A nanobody against avian CutA: side chains, contacts and predictions

The most distinctive residue at this site is a glutamate in a helix of the target, the avian CutA divalent cation tolerance homolog. It carries a negative charge at the edge of a greasy patch, so a binder must satisfy both characters at once. The binder is a nanobody, a single antibody domain whose loops, CDR1 to CDR3, make the contacts. Everything said here about structure and binding comes from computation; nothing has been measured.

Target, avian CutA homolog: MAADAYVPGSLAAAFVTCPNETVAKELARAMVEKRLAACVNIVPRVTSIYEWKGKVEEDSEVLLMIKTRSSRIPALAEFVRSAHPYEVAEVIAVPVEQGNAPYLRWVQDAVPE
Starting nanobody: QVQLVESGGGLVQAGGSLRLSCAASERIPEGWTVGWFRQAPGKEREFVAAIRLAFGSTDYADSVKGRFTISRDNNKNTISLQMNSLKPEDTAVYYCAAQPKSEPRGGISEFTHWGQGTQVTVSS

Structure prediction before any mutation:
């Protein structure tokens, strides 16, 4: 049955960090409009800690959690690489192992292969 | 290296309109922002308007909202500033500037590419 046929890993949750909510909303809207994502959650006020030029830095950023097809991750990454105000923007993804079947179908319907 | 050249300045009566253009020597990458700044005699340079090239989204100084419109001509490497309902206090040298991507992440970089400026004079 089609309803029973979720293939583990065929969908992904991707993560992108942004400098502020303005950039986050712009990227998120564009991802949905281009059908690169079904839904983008915007998580305000993450603290990012990392080493840069020999010092540990601490930044306030905004996190995008992006639900999409795993097959679309390369196109999503290319879009972010082009549009993002960071020279080396974060775009990483994890496979969706399982989930609520109606929700998984909705994501599939929203995002073409 | 991106070079920016402004044009379209001049003398205009209060209430009038001008359109400024900023020509870039090469295509400006989508992740950059282009803005207009102005500097009146004896004053600090101030922000007027900006457009984020990836999405065409815009920001304006409060003093020009509703009167000025920044736009990009996708067929040319040109950013325009349409200035309507001009006032004597809009008199200034107007500069086009570009803001590249930040390295490697964190924050927003500074505007580092500047044009030479074009004079706008608004008479009463």

Residues are numbered sequentially along each chain shown. That glutamate is target E26. In the starting design, binder R52 in CDR2 forms a salt bridge with it, S57 hydrogen-bonds to it, and F55 lies over it and the neighboring L27, A30, F79 and A83. CDR3 covers the rest: K101 reaches backbone on target R81 and H84, S102 pairs backbone to backbone with P85 and E87, and R105 forms salt bridges with E61 and E90. CDR1 adds a backbone hydrogen bond from G31 to S82.

Trial 1 makes four CDR3 substitutions in the starting design, P100S + P104R + R105Y + G107S. Computed binding goes down, and the starting design stays the best so far. P104 had rested on target W52 and V88, and R105 had bridged E61 and E90. The new model gives no reliable placement, so its contacts can't be read. One likely factor is that tyrosine at 105 has no positive charge for those two acids.

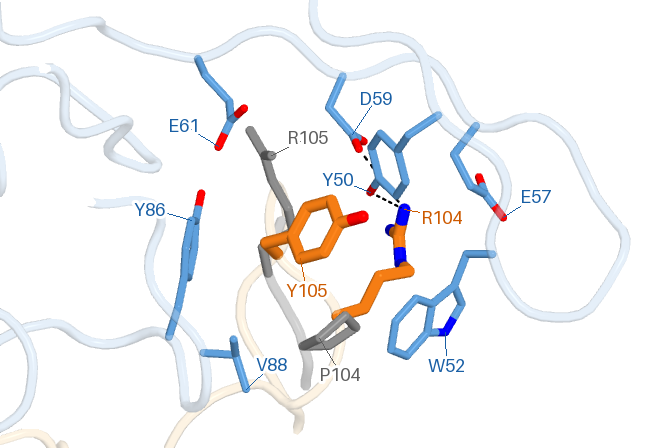
R105Y and P104R beside target residues Y50, W52, E57, D59, E61, Y86 and V88, with old side chains gray, new ones orange and the target blue. Throughout, dashed lines are the polar contacts of just the one model drawn; some don't hold up in repeat predictions, and the text doesn't count them.

Trial 2 combines R52Y in CDR2 with P104R + G106A in CDR3. It comes out ahead in the prediction, and all three substitutions are carried forward. Y52 gives up the salt bridge with E26 and hydrogen-bonds to the backbone of A83. R104 gives up proline's backbone bonds to E87 and V88 but bridges E57 and D59, touches W52 and hydrogen-bonds to Y50. A106 now sits against Y50, D59 and E61. R105 loses its links to T17 and E61. The gain probably owes something to a positive charge meeting the acidic strands, though the three changes aren't separated.

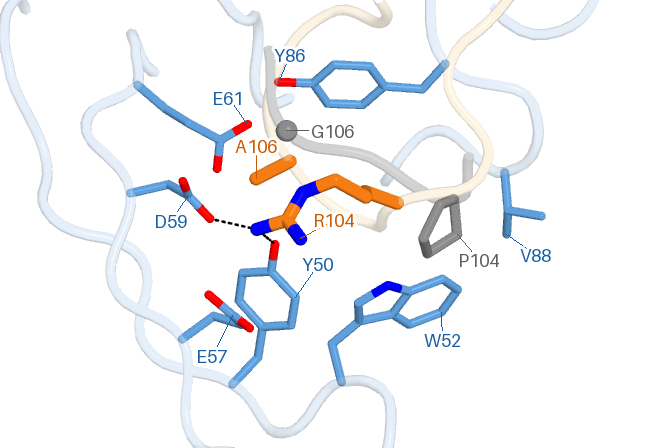
P104R and G106A beside target residues Y50, W52, E57, D59, E61, Y86 and V88.

Trial 3 tests E30L in CDR1 with E103K + T112V in CDR3. This variant is predicted to bind worse, so the best design so far is unchanged. L30 only grazes S82, as E30 did, and position 112 touches nothing steadily before or after. K103 settles on W52, F55 regains A30, and R105 loses V88. These small shifts don't explain the drop.

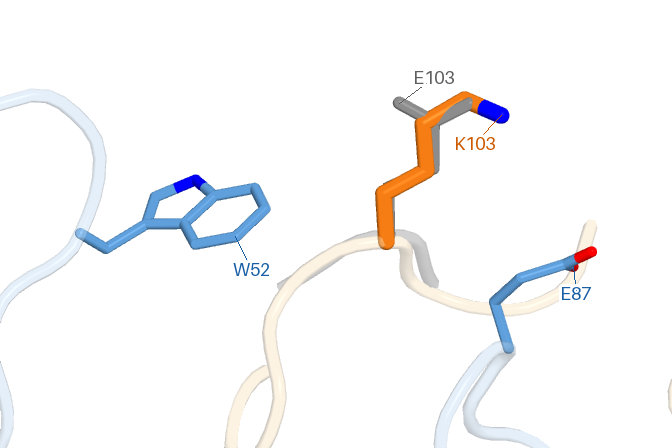
E103K beside target residues W52 and E87.

Trial 4 places Y52E + F55Y + S57D in CDR2 and A106I in CDR3. Predicted affinity falls sharply, and nothing is kept. Y52 had bonded to A83's backbone, F55 had covered the greasy patch, S57 had bonded to E26 and A106 had touched Y50, D59 and E61. The variant has no trustworthy pose. Two new acids in the loop that faces E26 would be expected to repel it.

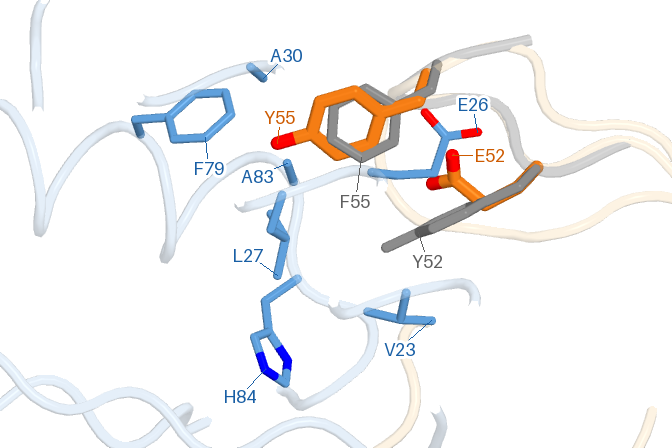
F55Y and Y52E, with the variant laid onto the earlier design's pose, near target residues V23, E26, L27, A30, F79, A83 and H84.

Trial 5 pairs Y52R in CDR2 with R105H + A106G + I108G in CDR3. The result comes out behind in the prediction, and the best design so far stands. R52 restores the salt bridge with E26 but loses the A83 bond. H105 keeps only a backbone bond to Y50, where R105 had also touched W52 and V88; G108 loses P19. The smaller side chains in CDR3 may leave too little contact to be repaid by one salt bridge.

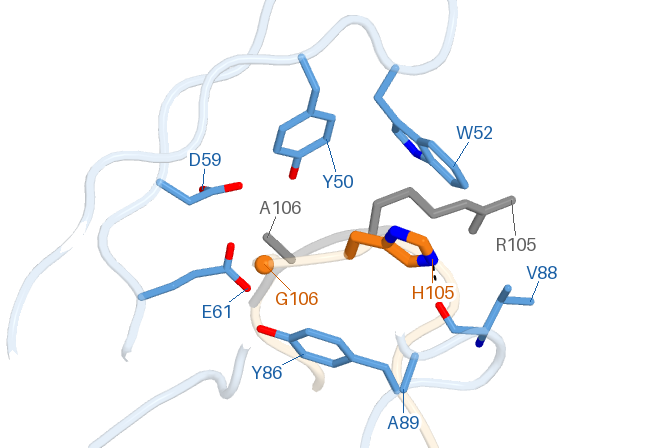
R105H and A106G near target residues Y50, W52, D59, E61, Y86, V88 and A89.

Trial 6 brings Y52S + F55V + S57K in CDR2 and G107L in CDR3. Computed binding goes down, and the set is dropped. S52 touches nothing steadily, and V55 keeps F79 but loses E26, L27 and A83. K57 lies against E26 without a salt bridge, while L107 loses G107's backbone bond to Y86. R105 recovers T17 and Y86, yet the loss of two aromatic rings in CDR2 probably costs more.

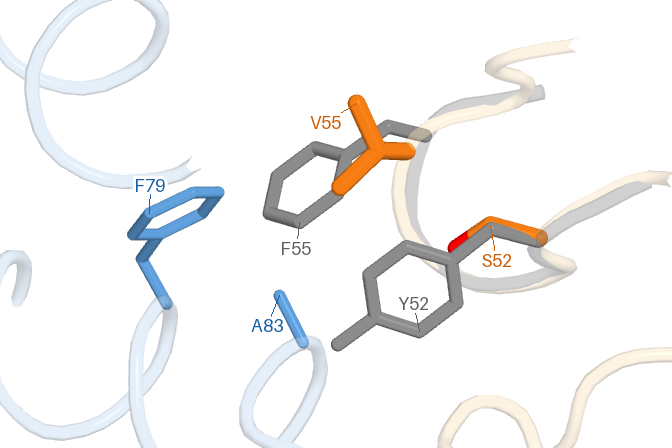
F55V and Y52S, with the old binder laid onto the new pose, near target residues F79 and A83.

Trial 7 puts S57H in CDR2 with R105K + I108Q in CDR3. The variant is predicted to bind far worse, leaving the best design so far as it was. S57 had bonded to E26, R105 had lain against Y50, W52 and V88, and I108 had rested on P19. No dependable pose replaces these contacts. Lysine keeps the charge at 105 but lacks arginine's broad, flat end group, which may matter beside aromatic residues.

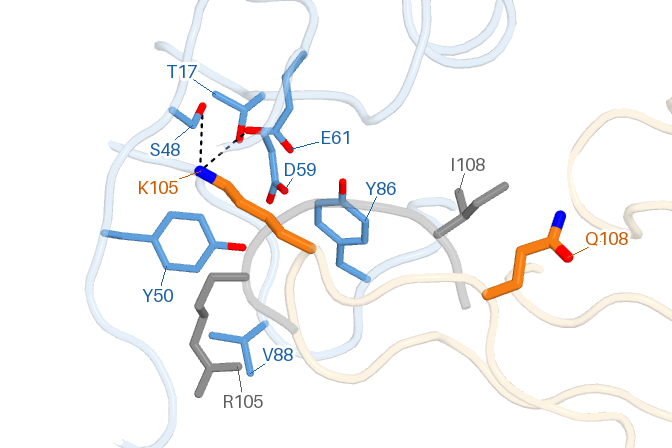
R105K and I108Q near target residues T17, S48, Y50, D59, E61, Y86 and V88.

Trial 8 samples G31A in CDR1, S57T in CDR2 and S102G + E103P in CDR3. Predicted affinity drops by a wide margin, and none of the four is kept. S102 had held P85 and E87 through its backbone, and the model no longer places the loop reliably. Proline at 103 stiffens the chain and may disturb that neighboring backbone pairing.

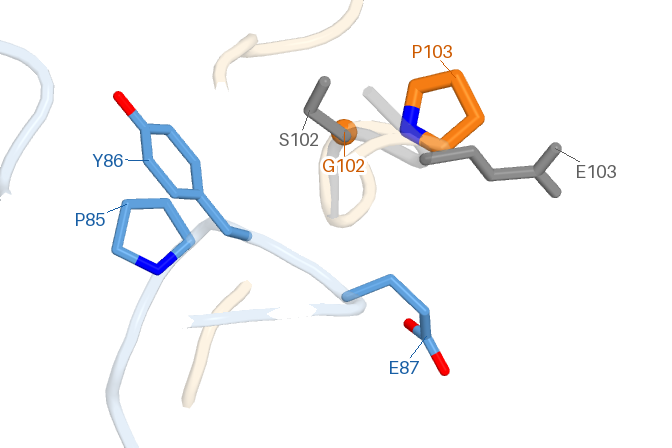
S102G and E103P near target residues P85, Y86 and E87.

Trial 9 joins Y52F + F55L in CDR2 to K101R + R105Q in CDR3. It comes out far behind in the prediction, so the best design so far remains. K101 had reached the backbone of R81 and S82 and touched P85, Y86 and E87; the variant's own contacts are too uncertain to read. Phenylalanine lacks the hydroxyl that tyrosine needs for its bond to A83, a plausible part of the loss.

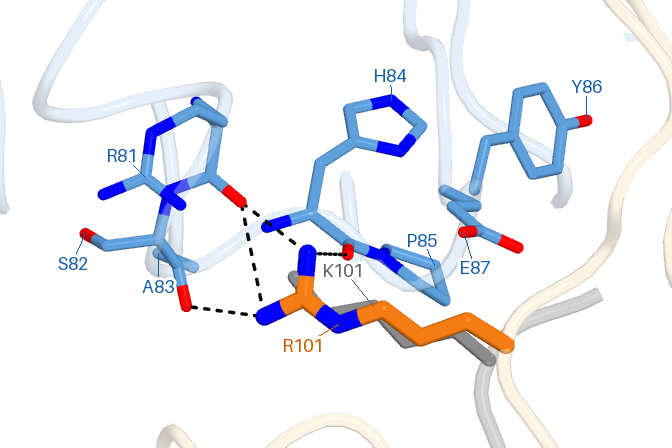
K101R near target residues R81, S82, A83, H84, P85, Y86 and E87.

Trial 10 tries Y52R in CDR2 with Q99A + R105P + A106G in CDR3. Computed binding falls steeply, and the design is set aside. Q99 had no steady contact to lose, but R105 had covered Y50, W52 and V88, and A106 had touched Y50, D59 and E61. No pose can be trusted here. Proline is too short to replace arginine's reach, which probably contributes.

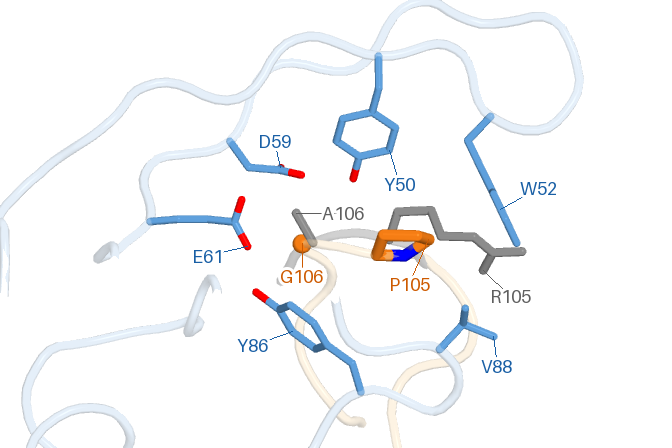
R105P and A106G near target residues Y50, W52, D59, E61, Y86 and V88.

Trial 11 sets E30N in CDR1, F55Y in CDR2 and S102Y + G107L in CDR3. The prediction is far worse, and the best design so far holds. F55 had covered L27, F79 and A83, S102 had paired with P85 and E87, and G107 had bonded to Y86. The model finds no firm arrangement for the new residues. The added hydroxyl at 55 may sit poorly against a greasy surface.

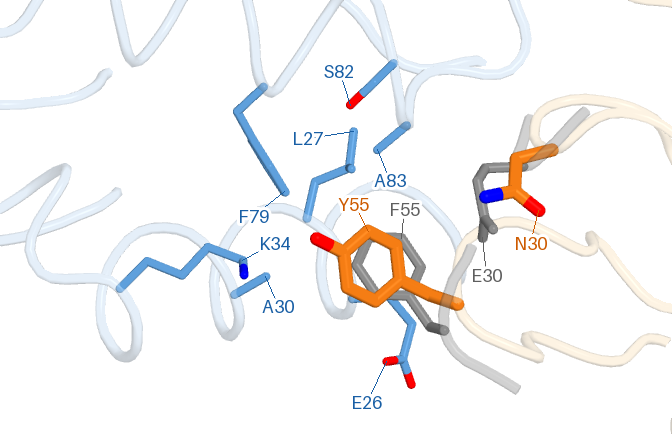
F55Y and E30N near target residues E26, L27, A30, K34, F79, S82 and A83.

Trial 12 takes E30L in CDR1 with R104I + R105V in CDR3. Its predicted binding is much weaker, and no change is adopted. R104 had bridged E57 and D59 and bonded to Y50, while R105 had lain on Y50, W52 and V88. The variant's placement is unreliable. Two uncharged side chains can't form salt bridges with the acidic strands, a likely cause.

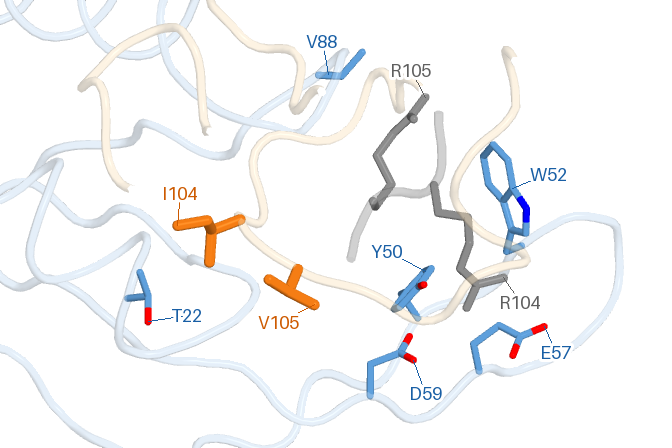
R104I and R105V, with the variant laid onto the earlier design's pose, near target residues T22, Y50, W52, E57, D59 and V88.

Trial 13 groups E30L in CDR1, S57R in CDR2 and E103K + G107S in CDR3. Computed binding goes up, and all four substitutions join the best design so far. R57 turns a hydrogen bond with E26 into a salt bridge and also touches T22. L30 and K103 make only glancing contact, and S107 loses the backbone bond to Y86. Y52 gains P85, and R105 regains T17. The new charge pair at E26 is the clearest candidate for the gain, but the set was tested together.

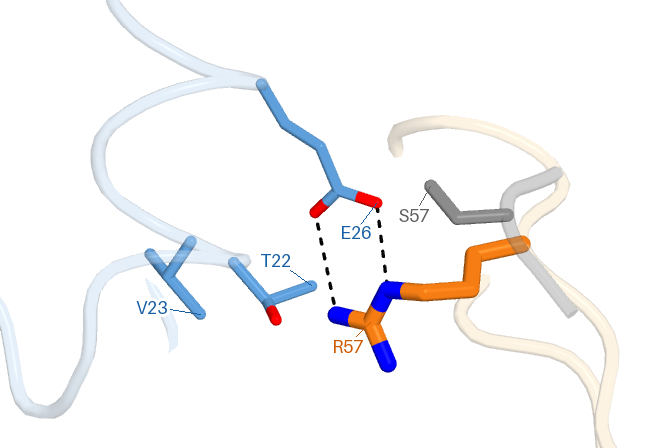
S57R near target residues T22, V23 and E26.

Trial 14 applies Y52R + R57S in CDR2 and K103E + R105H in CDR3. The variant is predicted to bind far worse, and the previous design stays. R52 bridges E26 in place of R57, while S57 returns to a hydrogen bond. H105 touches W52 but loses T17, Y50, Y86 and the salt bridges with E61 and E90. Losing those charge pairs probably weighs heavily.

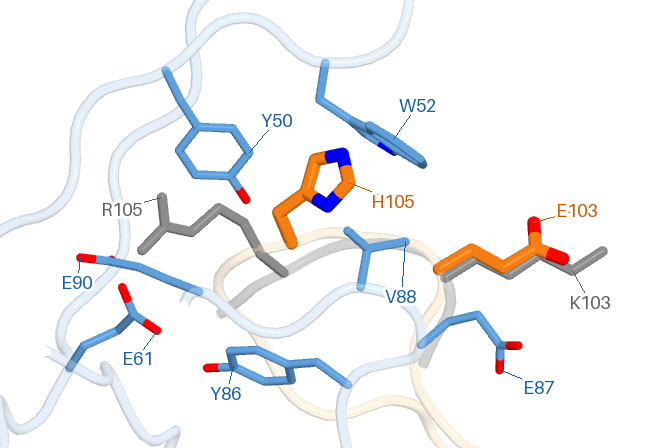
R105H and K103E near target residues Y50, W52, E61, Y86, E87, V88 and E90.

Trial 15 changes only CDR3, with R104F + R105F + A106N + I108M. Predicted affinity falls a long way, and the four are discarded. F104 rests on W52 and V88, and F105 on W52, but every salt bridge to E57, D59, E61 and E90 is gone. N106 merely brushes W52, and M108 loses P19. Aromatic contact seems unable to stand in for charge here.

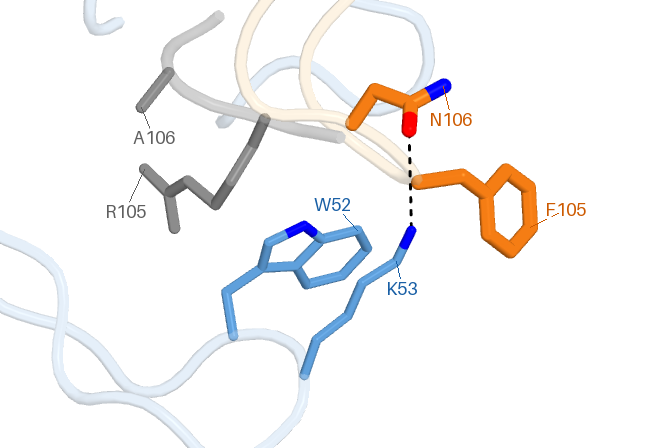
R105F and A106N, with the old binder laid onto the new pose, near target residues W52 and K53.

Trial 16 introduces Y52G + F55Y in CDR2 and K103S in CDR3. It lands far behind in the prediction, and the best design so far is untouched. Y52 had bonded to A83 and touched P85, F55 had filled the greasy patch, and K103 had contributed little. The new pose is not dependable. Glycine has no side chain to replace Y52's contacts, which likely hurts.

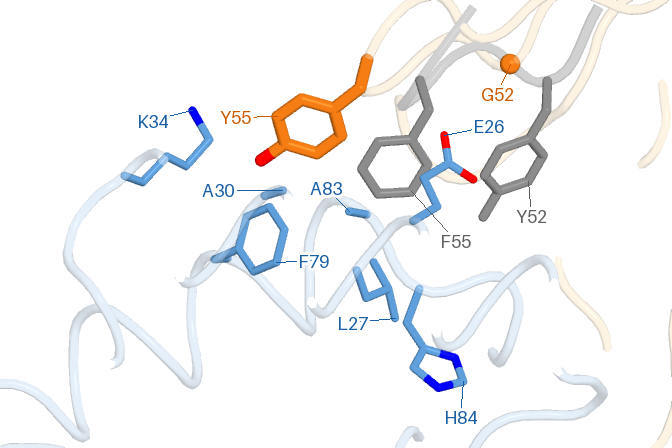
F55Y and Y52G near target residues E26, L27, A30, K34, F79, A83 and H84.

Trial 17 draws together I28L in CDR1 and Q99K + I108G + T112V in CDR3. This one is predicted to bind better, and all four substitutions are carried forward. Positions 28, 99 and 112 have no steady target contact before or after, and G108 gives up P19. A106 picks up P19 but loses E61, and R104 adds Y50 while R105 drops its backbone bond there. The contacts don't clearly account for the gain.

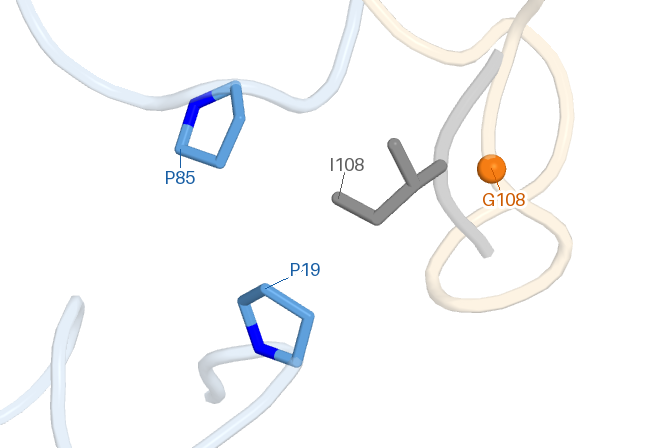
I108G near target residues P19 and P85.

Trial 18 assembles L30I + G31Q in CDR1, F55L in CDR2 and R105K in CDR3. Computed binding goes down by a large step, and the substitutions are rejected. G31 had paired with S82's backbone, F55 had covered E26, L27, F79 and A83, and R105 had bridged E61 and E90. None of this can be traced in the uncertain new model. Leucine lacks the aromatic ring of F55, one possible reason.

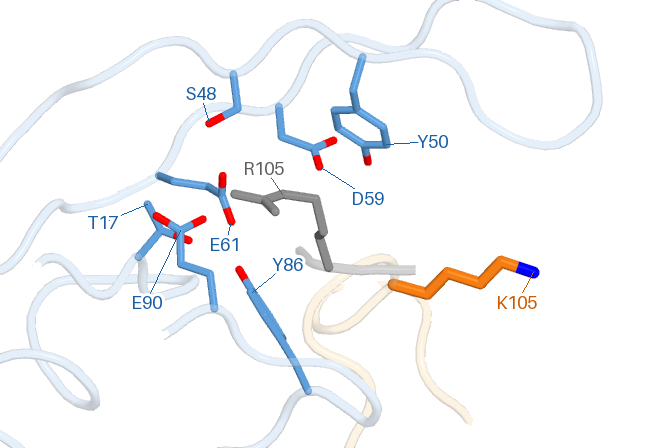
R105K, with the variant laid onto the earlier design's pose, near target residues T17, S48, Y50, D59, E61, Y86 and E90.

The overall best is therefore the design from trial 17, predicted to bind far better than the starting nanobody. It joins the substitutions of trials 2, 13 and 17, and its modelled interface is confident.

Final nanobody: QVQLVESGGGLVQAGGSLRLSCAASERLPLGWTVGWFRQAPGKEREFVAAIYLAFGRTDYADSVKGRFTISRDNNKNTISLQMNSLKPEDTAVYYCAAKPKSKRRASGSEFVHWGQGTQVTVSS

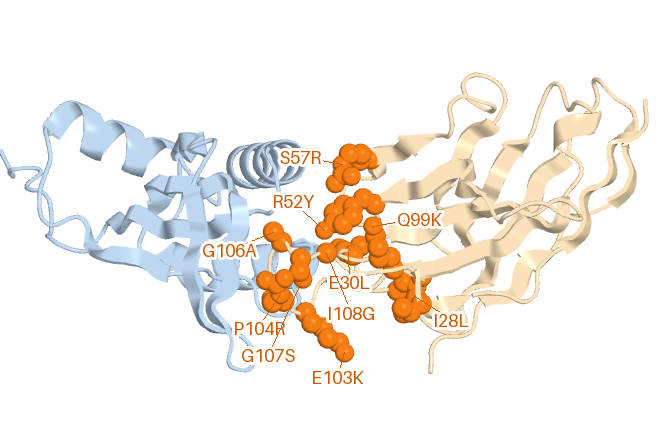
The whole final complex, with the target pale blue, the binder pale orange and the side chains that differ from the start shown as orange spheres.

What does this target want from a binder? The predictions favor positive charge at three places: R57 for E26, R104 for E57 and D59, and R105 for E61 and E90. Lysine was no substitute at 57 or 105 in the sets tried. They favor phenylalanine at 55, over L27, F79 and A83; tyrosine, leucine and valine there all came in losing sets. They favor tyrosine at 52, bonding to A83's backbone, over the charged, small or hydroxyl-free replacements tried. K101 and the backbones of G31 and S102 hold the rim around R81 to E87, and sets that disturbed them lost. Alanine at 106 is favored over glycine, isoleucine and asparagine. What to avoid is acid near E26 and the loss of either CDR3 arginine. Most of these lessons come from grouped substitutions, so each is a lead to test singly. Positions 30, 103, 107 and 108 deserve particular caution, since the same substitution there appears in both losing and winning sets.